# Editing a nanobody against the UPF0728 protein v1g117062

The target was v1g117062, a UPF0728 protein from Anthozoa, or possibly one domain of it. Its site combined strand, loop and helical surfaces, and the binder was a 117-residue nanobody. All structures and effects on binding described here were computed, not measured in a laboratory.

Target sequence: MVKHKVTVMFGPYVSCGILQYKTARLEGLQELLLSDGHSVEFEKTEDRDDVELVVHGEIVFRCKIQDLQYGGDGKLDPTCHRALEAVQKAY

Starting binder sequence: QVQLQESGGGLVQPGGSLRLSCAASGSSFSKLDLGWYRQAPGKQRELVAAIATLGFPEYADSVKGRFTISRDNAKNTVYLQMNSLKPEDTAVYYCTADDERYDEEYWGQGTQVTVSS

Predicted complex (target, then binder):
Amino acid sequence: MVKHKVTVMFGPYVSCGILQYKTARLEGLQELLLSDGHSVEFEKTEDRDDVELVVHGEIVFRCKIQDLQYGGDGKLDPTCHRALEAVQKAY
Amino acid sequence: QVQLQESGGGLVQPGGSLRLSCAASGSSFSKLDLGWYRQAPGKQRELVAAIATLGFPEYADSVKGRFTISRDNAKNTVYLQMNSLKPEDTAVYYCTADDERYDEEYWGQGTQVTVSS
Repeated sequence: MVKHKVTVMFGPYVSCGILQYKTARLEGLQELLLSDGHSVEFEKTEDRDDVELVVHGEIVFRCKIQDLQYGGDGKLDPTCHRALEAVQKAY
Repeated sequence: QVQLQESGGGLVQPGGSLRLSCAASGSSFSKLDLGWYRQAPGKQRELVAAIATLGFPEYADSVKGRFTISRDNAKNTVYLQMNSLKPEDTAVYYCTADDERYDEEYWGQGTQVTVSS
């Protein structure tokens, strides 16, 4: 099965009153992509609230980090499933 | 519930180094965003360094290149390595933890760092 290298670009967001690069909302996305056999890398951006998935140099999916649920394996997160579908459809 | 205990503060000469440690007990440590704040007398509390659940650090501009935050999830401990210390680094340093799942924030009691000749 062909597997993609997925780069997850993420910006800072406000959590608990503090604007920072936090990753608790990215854990489920990571686990779902890994469970489908892809490799996952994370890169910071300055674009507040943004999450972008990049495959072969192209953005295949974008959301706000607030659309993602905290932790878990992503299986019950509808945004994680939309992201996975976009990665699967990438060239 | 998270309890935080700092250690490693003290008196050091300019140009010296200290390593602060913060041991956490209670909740799942790996799910916490961790950080260090400091407060000098008469000043507002300021963020020094933070480290996210997946291990990505951030630093205040005033400490970049001199301080390093790290976490050891196996030991439930966050560290702040402070190098090239200056008198303006003199402050009480507080360990912090945030649990985003429950919108909860925890603080240690603080440890004094004094940089003086």

Residues are numbered sequentially along each chain, without an antibody numbering scheme. Initially, the binder's CDR1 formed salt bridges from K31 to target E27 and from D33 to target K22. CDR2 lay around target T23 and F42, while CDR3 reached target Y13, S15, K22 and Y70. Each design was made from, and compared with, the running best, at first the starting binder.

## Design 1: L54H

Upon L54H, the complex was predicted to form far less readily. In CDR2, leucine had rested against target T23, E27 and F42, with its backbone hydrogen-bonded to T23. The variant could not be placed reliably, suggesting that a polar ring suited this partly hydrophobic surface poorly.

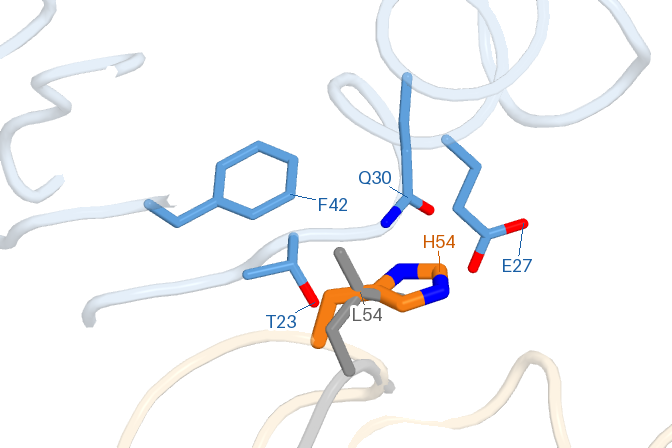
L54H laid onto the earlier pose, with the old side chain gray, the new one orange and target T23, E27, Q30 and F42 blue. Throughout, dashed lines are the polar contacts of just the one model drawn; some don't hold up in repeat predictions, and the text doesn't count them.

## Design 2: T53S and E100Y

The T53S and E100Y variant was a much weaker predicted binder than the running best. T53 had hydrogen-bonded to target T23, A24 and E27, and E100, in CDR3, to target Y13 and S15. Serine kept a hydroxyl but lacked the methyl, while tyrosine replaced a carboxylate with a bulky ring. No dependable pose emerged, and either edit could have been responsible.

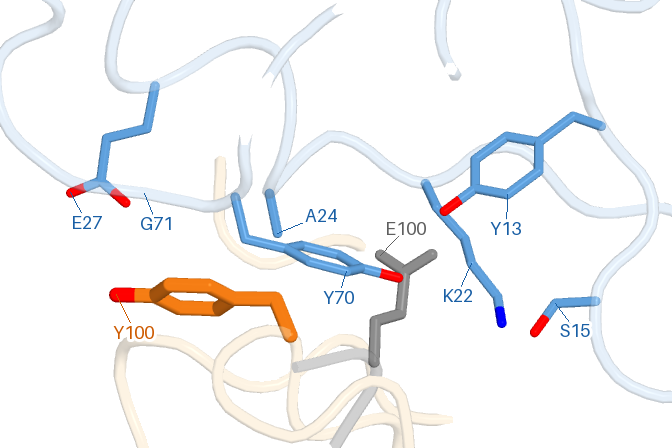
E100Y beside target Y13, S15, K22 and Y70.

## Design 3: L54A and E58S

L54A with E58S rendered the binder far less sticky toward the target in the model. Both shortened CDR2 side chains: L54 had covered target T23 and F42, and E58 had lain along target Q20 and Y21, bonding to the latter's backbone. Lost contact area was a plausible cause, although the variant's placement was uncertain.

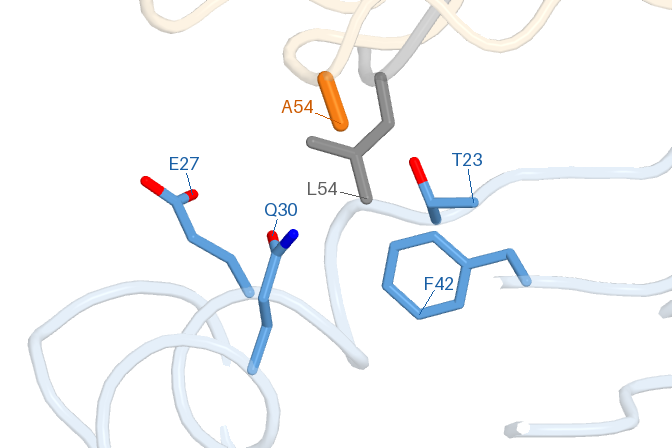
L54A beside target T23, E27, Q30 and F42.

## Design 4: F56P and E100D

Introducing F56P and E100D brought a steep decline in predicted binding, with no credible pose. F56, in CDR2, had contacted target F10, T23, F42 and K44. Proline offered less surface and may have constrained the loop, while aspartate kept the charge of E100 but perhaps fell short of target Y13 and S15.

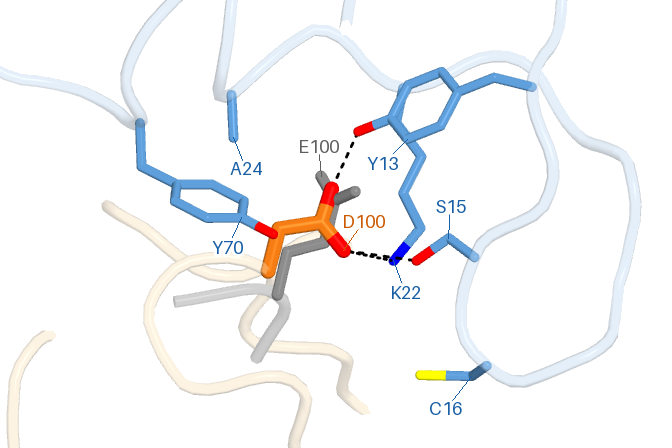
E100D beside target Y13, S15, K22 and Y70.

## Design 5: D99I and E100M

After D99I and E100M, the binder showed a large loss in predicted affinity and no settled position on the target. D99, in CDR3, had made no lasting contact. Methionine resembled E100 in length but lacked its carboxylate, so lost bonds to target Y13 and S15 were a likely factor, though D99I might also have disturbed the loop.

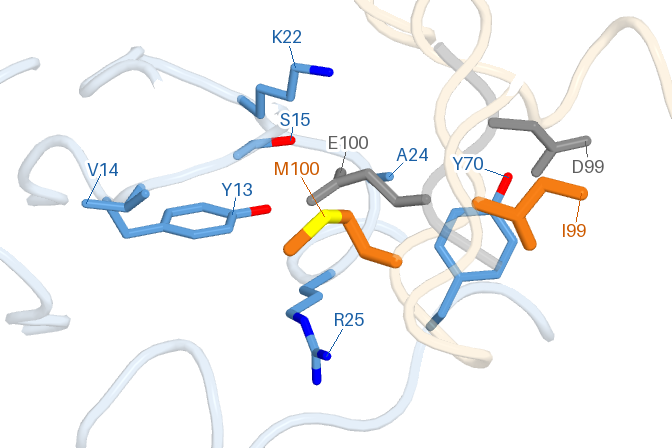
E100M and D99I near target Y13, S15, K22 and Y70.

## Design 6: T53E

Upon T53E alone, the modelled complex formed far less readily, and its geometry became uncertain. The small threonine had bonded to target T23, E27 and the backbone of A24. Glutamate probably crowded this spot and brought a negative charge, rather than a hydrogen-bond donor, up to the acidic E27.

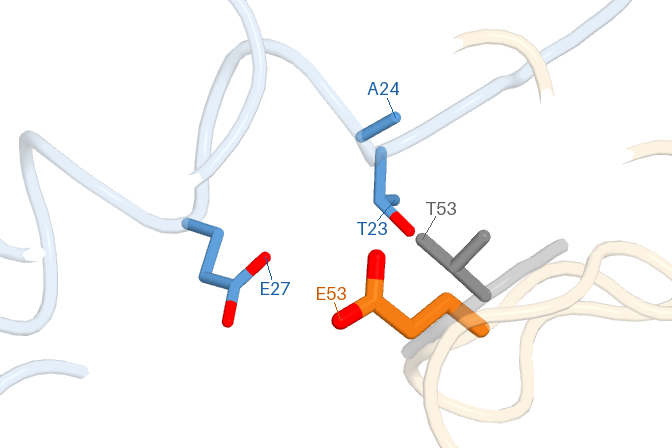
T53E beside target T23, A24 and E27.

## Design 7: A50H and E58D

The A50H and E58D variant was a stronger predicted binder and became the running best. In CDR2, A50 had only grazed target Q20, whereas histidine lay against it and formed a hydrogen bond. D58 gave up the glutamate's contacts with target Q20 and Y21 for a salt bridge to target K44. The edits may have been complementary, one taking over Q20 as the other turned to the lysine, but their contributions were not separated.

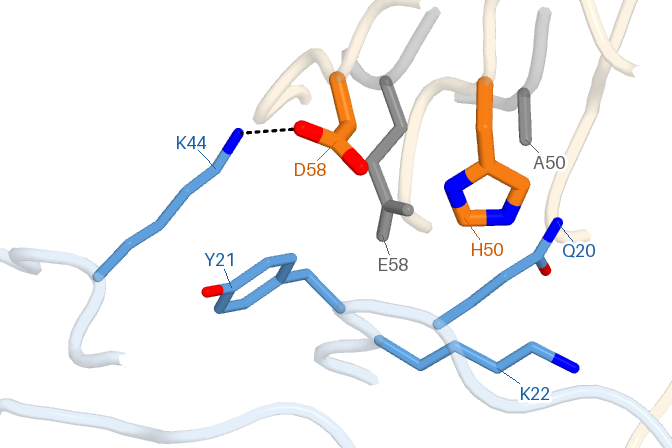
E58D and A50H among target Q20, Y21, K22 and K44.

## Design 8: L54Y and R101L

L54Y with R101L left the binder much less sticky in the prediction, without a reliable pose. L54 had fitted against target T23, E27 and F42, and R101, in CDR3, had touched target Y70. Tyrosine may have been too bulky for the leucine's place, although losing the arginine could also have mattered.

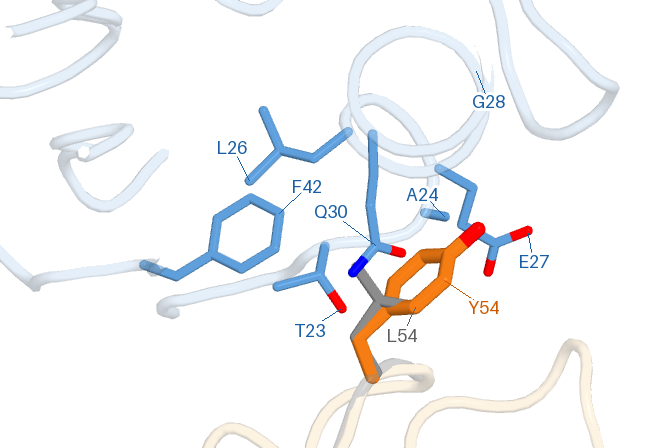
L54Y laid onto the earlier pose beside target T23, E27 and F42.

## Design 9: D33E and T53D

Introducing D33E and T53D produced a sharp drop in computed binding and an unresolved interface. D33 had sat against target K22, and glutamate lengthened it without changing its charge. T53D put an acid where threonine had bonded to target E27, so repulsion was again a reasonable, though unisolated, explanation.

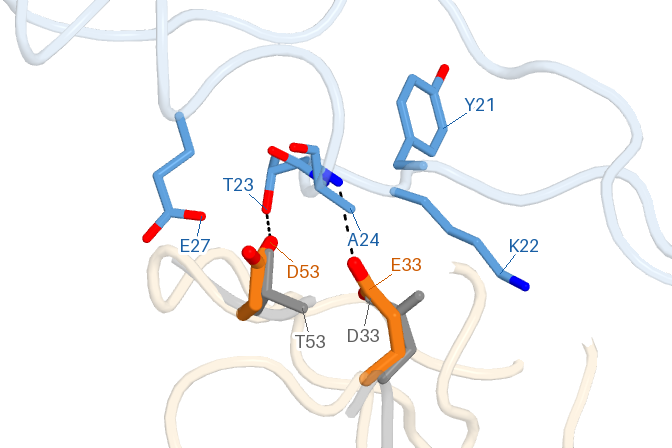
T53D and D33E near target K22, T23, A24 and E27.

## Design 10: H50A and E100Y

After H50A and E100Y, predicted affinity fell far below that of the running best, and the pose was indeterminate. The edits removed both the histidine that bonded to target Q20 and the carboxylate that bonded to target Y13, S15 and now Y70. Since alanine had served at position 50 in the starting binder, suspicion fell more on E100Y.

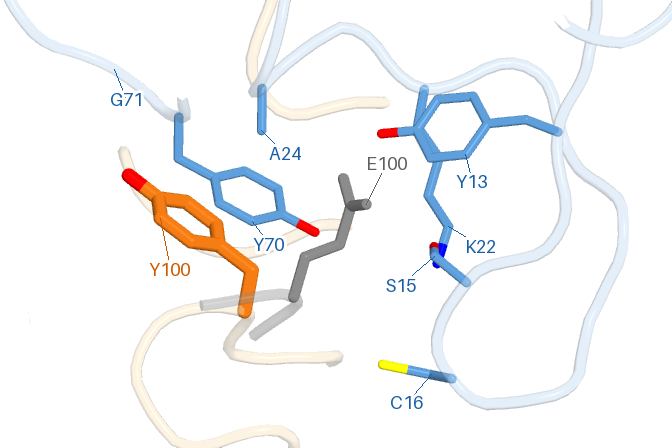
E100Y laid onto the earlier pose beside target Y13, S15, K22 and Y70.

## Design 11: D98L

Upon D98L, the complex was predicted to form more readily, and this design became the running best. In CDR3, aspartate had touched target C16 and formed a salt bridge with target K22. Leucine lost the bridge but nestled against both C16 and I18, suggesting that covering this nonpolar patch was worth more than the charge pair.

Elsewhere, binder D103 gained a hydrogen bond to the backbone of target C16, while H50 lost its bond to target Q20 and R101 left target Y70.

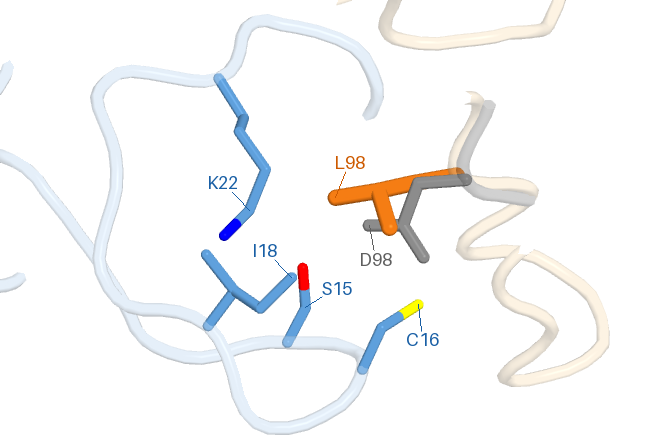
D98L beside target S15, C16, I18 and K22.

## Design 12: D99E and E100K

The D99E and E100K variant was expected to bind far more weakly than the running best, and could not be positioned with confidence. D99 had merely brushed target C16. E100K was the more drastic change, replacing the acceptor for the hydroxyls of target Y13 and S15 with a positive charge that target K22 may have repelled.

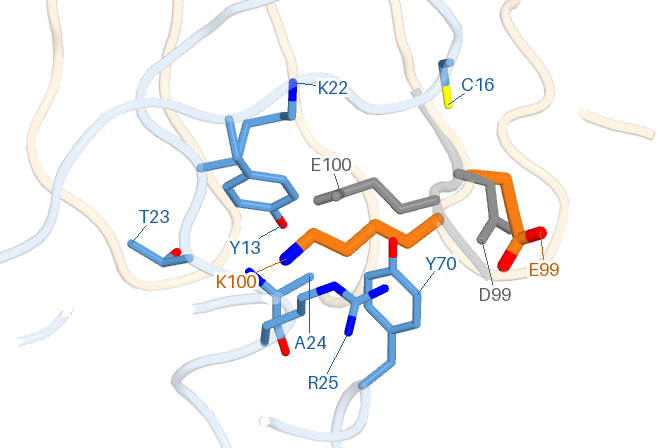
E100K and D99E laid onto the earlier pose near target Y13, C16, K22 and Y70.

## Design 13: F56I and R101K

F56I with R101K rendered the modelled binder stickier, and both edits entered the running best. F56 had by then contacted only target F10 and K44, whereas isoleucine also reached T23 and F42, perhaps because its compact, branched shape fitted better. R101 had lacked a steady partner, and lysine only skimmed target Y70.

Binder D58 gained contact with target Q20 and E100 regained its bond to Y70, while D103 lost its bond to C16. The contacts pointed toward F56I, but neither edit was tested alone.

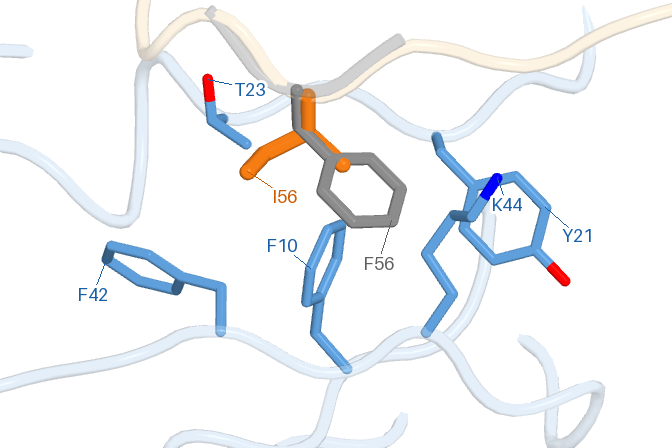
F56I beside target F10, T23, F42 and K44.

## Design 14: D33S and A52I

Introducing D33S and A52I caused a large decline in predicted binding and left no trustworthy pose. D33 had adjoined target K22, and A52, in CDR2, had sat against target K22 and T23. Serine removed a charge complementary to the lysine, and isoleucine may have overfilled the alanine's space.

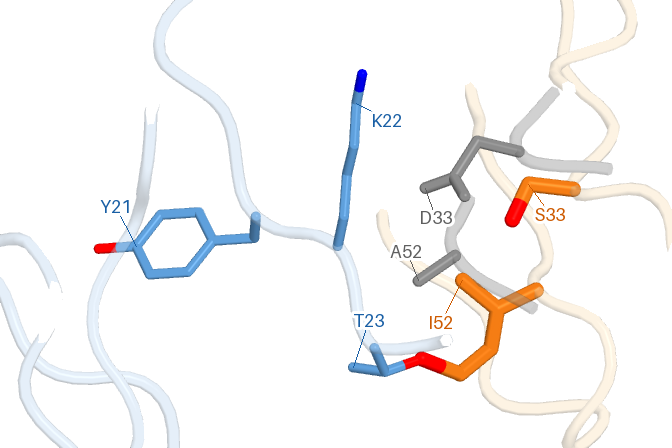
A52I and D33S near target Y21, K22 and T23.

## Design 15: A52D and E100Y

After A52D and E100Y, the binder suffered a heavy loss in computed affinity, and its placement was unclear. Aspartate added size and charge where A52 met target K22 and T23, while tyrosine removed the carboxylate serving target Y13, S15 and Y70. E100Y had already accompanied large losses, so little could be concluded about A52D itself.

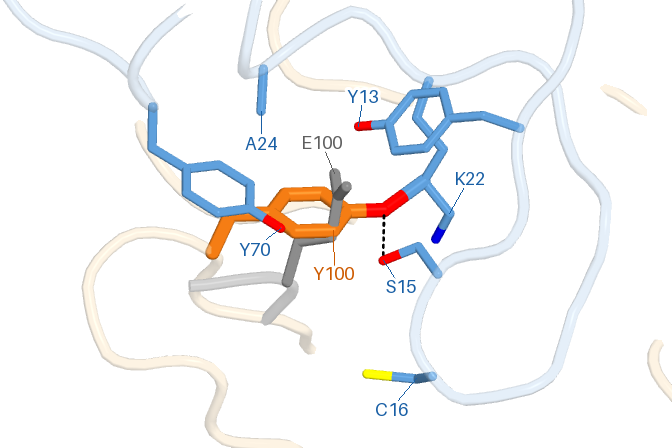
E100Y beside target Y13, S15, K22 and Y70.

## Design 16: L98Y and E104D

Upon L98Y and E104D, the predicted complex formed much less readily. Y98 still touched target C16 but exchanged I18 for K22, and it hydrogen-bonded to target S15 while E100 lost its own bond there. Tyrosine may thus have competed with the glutamate while uncovering I18. In CDR3, D104 lost the faint contact E104 had made with C16.

Binder H50 also switched its bond from the backbone of target Y21 to Q20, and D58 no longer lay against Q20.

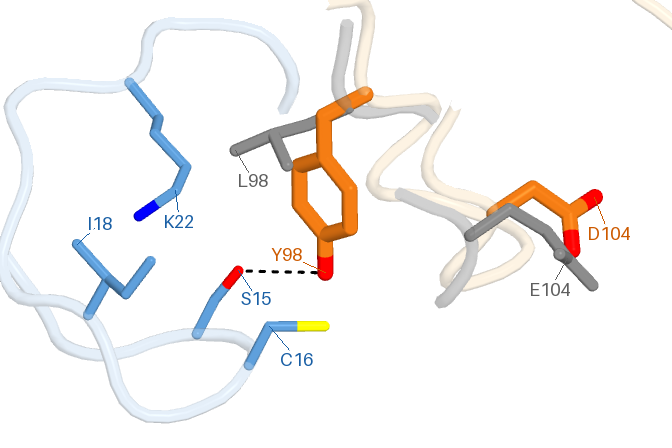
L98Y and E104D near target S15, C16, I18 and K22.

## Design 17: I56F and L98A

The I56F and L98A variant was a far weaker predicted binder than the running best. The restored phenylalanine kept target F42 but lost F10, T23 and K44. Alanine scarcely reached target C16 and lost I18, and binder H50 and D58 shifted as in design 16. Thinner packing at both hydrophobic patches probably accounted for the loss.

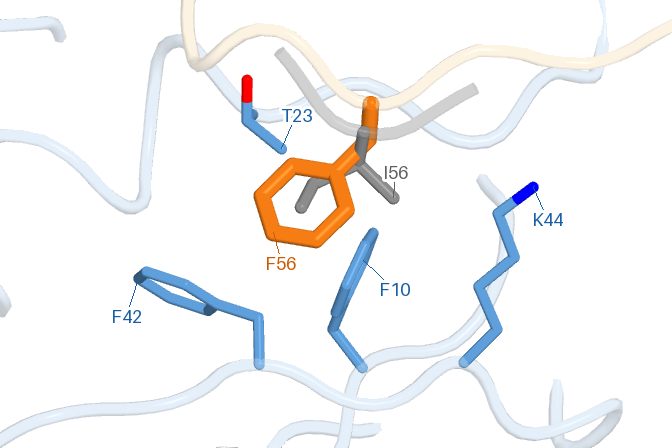
I56F beside target F10, T23, F42 and K44.

## Design 18: L54H and I56Q

L54H with I56Q made the binder much less sticky in the model, with no well-defined pose. L54 had spanned target T23, L26, E27, Q30 and F42, with I56 alongside over F10 and F42. Both replacements were polar and presumably covered this surface poorly, although L54H alone had sufficed for a large predicted loss earlier.

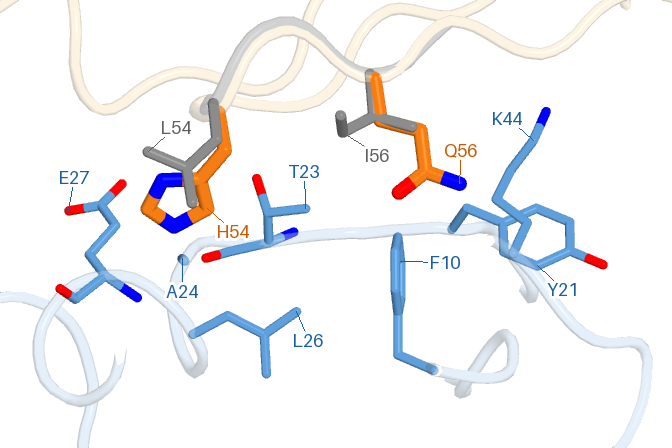
L54H and I56Q laid onto the earlier pose near target F10, T23, L26, E27 and K44.

## Design 19: L98F and E100H

Introducing L98F and E100H gave a severe decline in predicted binding. F98 retained target C16 but not I18. H100 touched target A24 and Y70 yet made none of the glutamate's hydrogen bonds. Binder D33 also left target K22, and H50 and T53 lost their bonds to the backbone of target Y21 and A24, suggesting that the disturbance spread beyond CDR3.

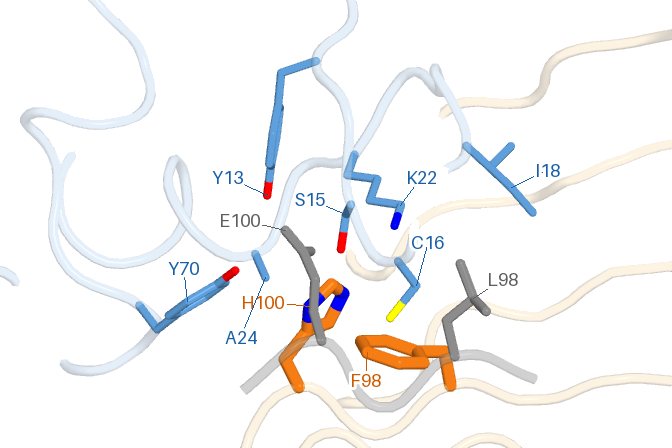
E100H and L98F near target Y13, S15, C16, I18 and Y70.

## What the predictions favored

The best overall was design 13, which carried A50H, F56I, E58D, D98L and R101K and was predicted to bind far better than the starting nanobody.

Final binder sequence: QVQLQESGGGLVQPGGSLRLSCAASGSSFSKLDLGWYRQAPGKQRELVAHIATLGIPDYADSVKGRFTISRDNAKNTVYLQMNSLKPEDTAVYYCTALDEKYDEEYWGQGTQVTVSS

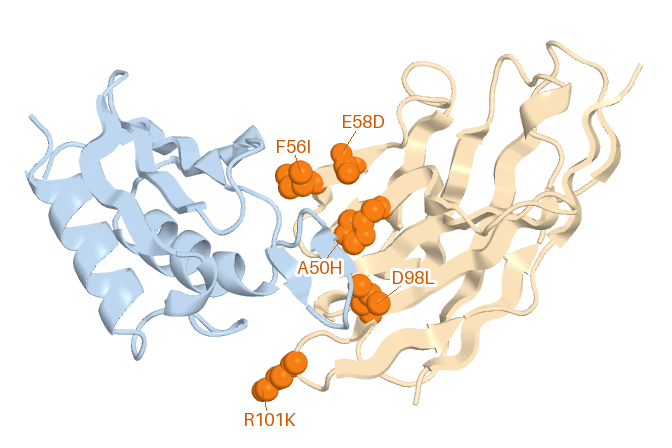
The final complex, with the target pale blue, the binder pale orange and side chains that differ from the start as orange spheres.

The predictions favored branched aliphatic side chains on the target's hydrophobic patches: binder L54 and I56 around target F42, and L98 against target C16 and I18. Around these, they favored T53 bonding to target T23, A24 and E27, and E100 bonding to target Y13, S15 and Y70. Binder H50 and D58 together engaged target Q20, Y21 and K44. The K31 salt bridge to target E27 persisted untested, and D33 and the small A52 remained beside target K22.

The clearest things to avoid, each tested alone, were histidine at binder position 54 and glutamate at 53. Evidence from paired edits was less direct, but the predictions also disfavored larger residues at 52, alanine or tyrosine at 54, proline or glutamine at 56, alanine or aromatic rings at 98, and every tested replacement of E100.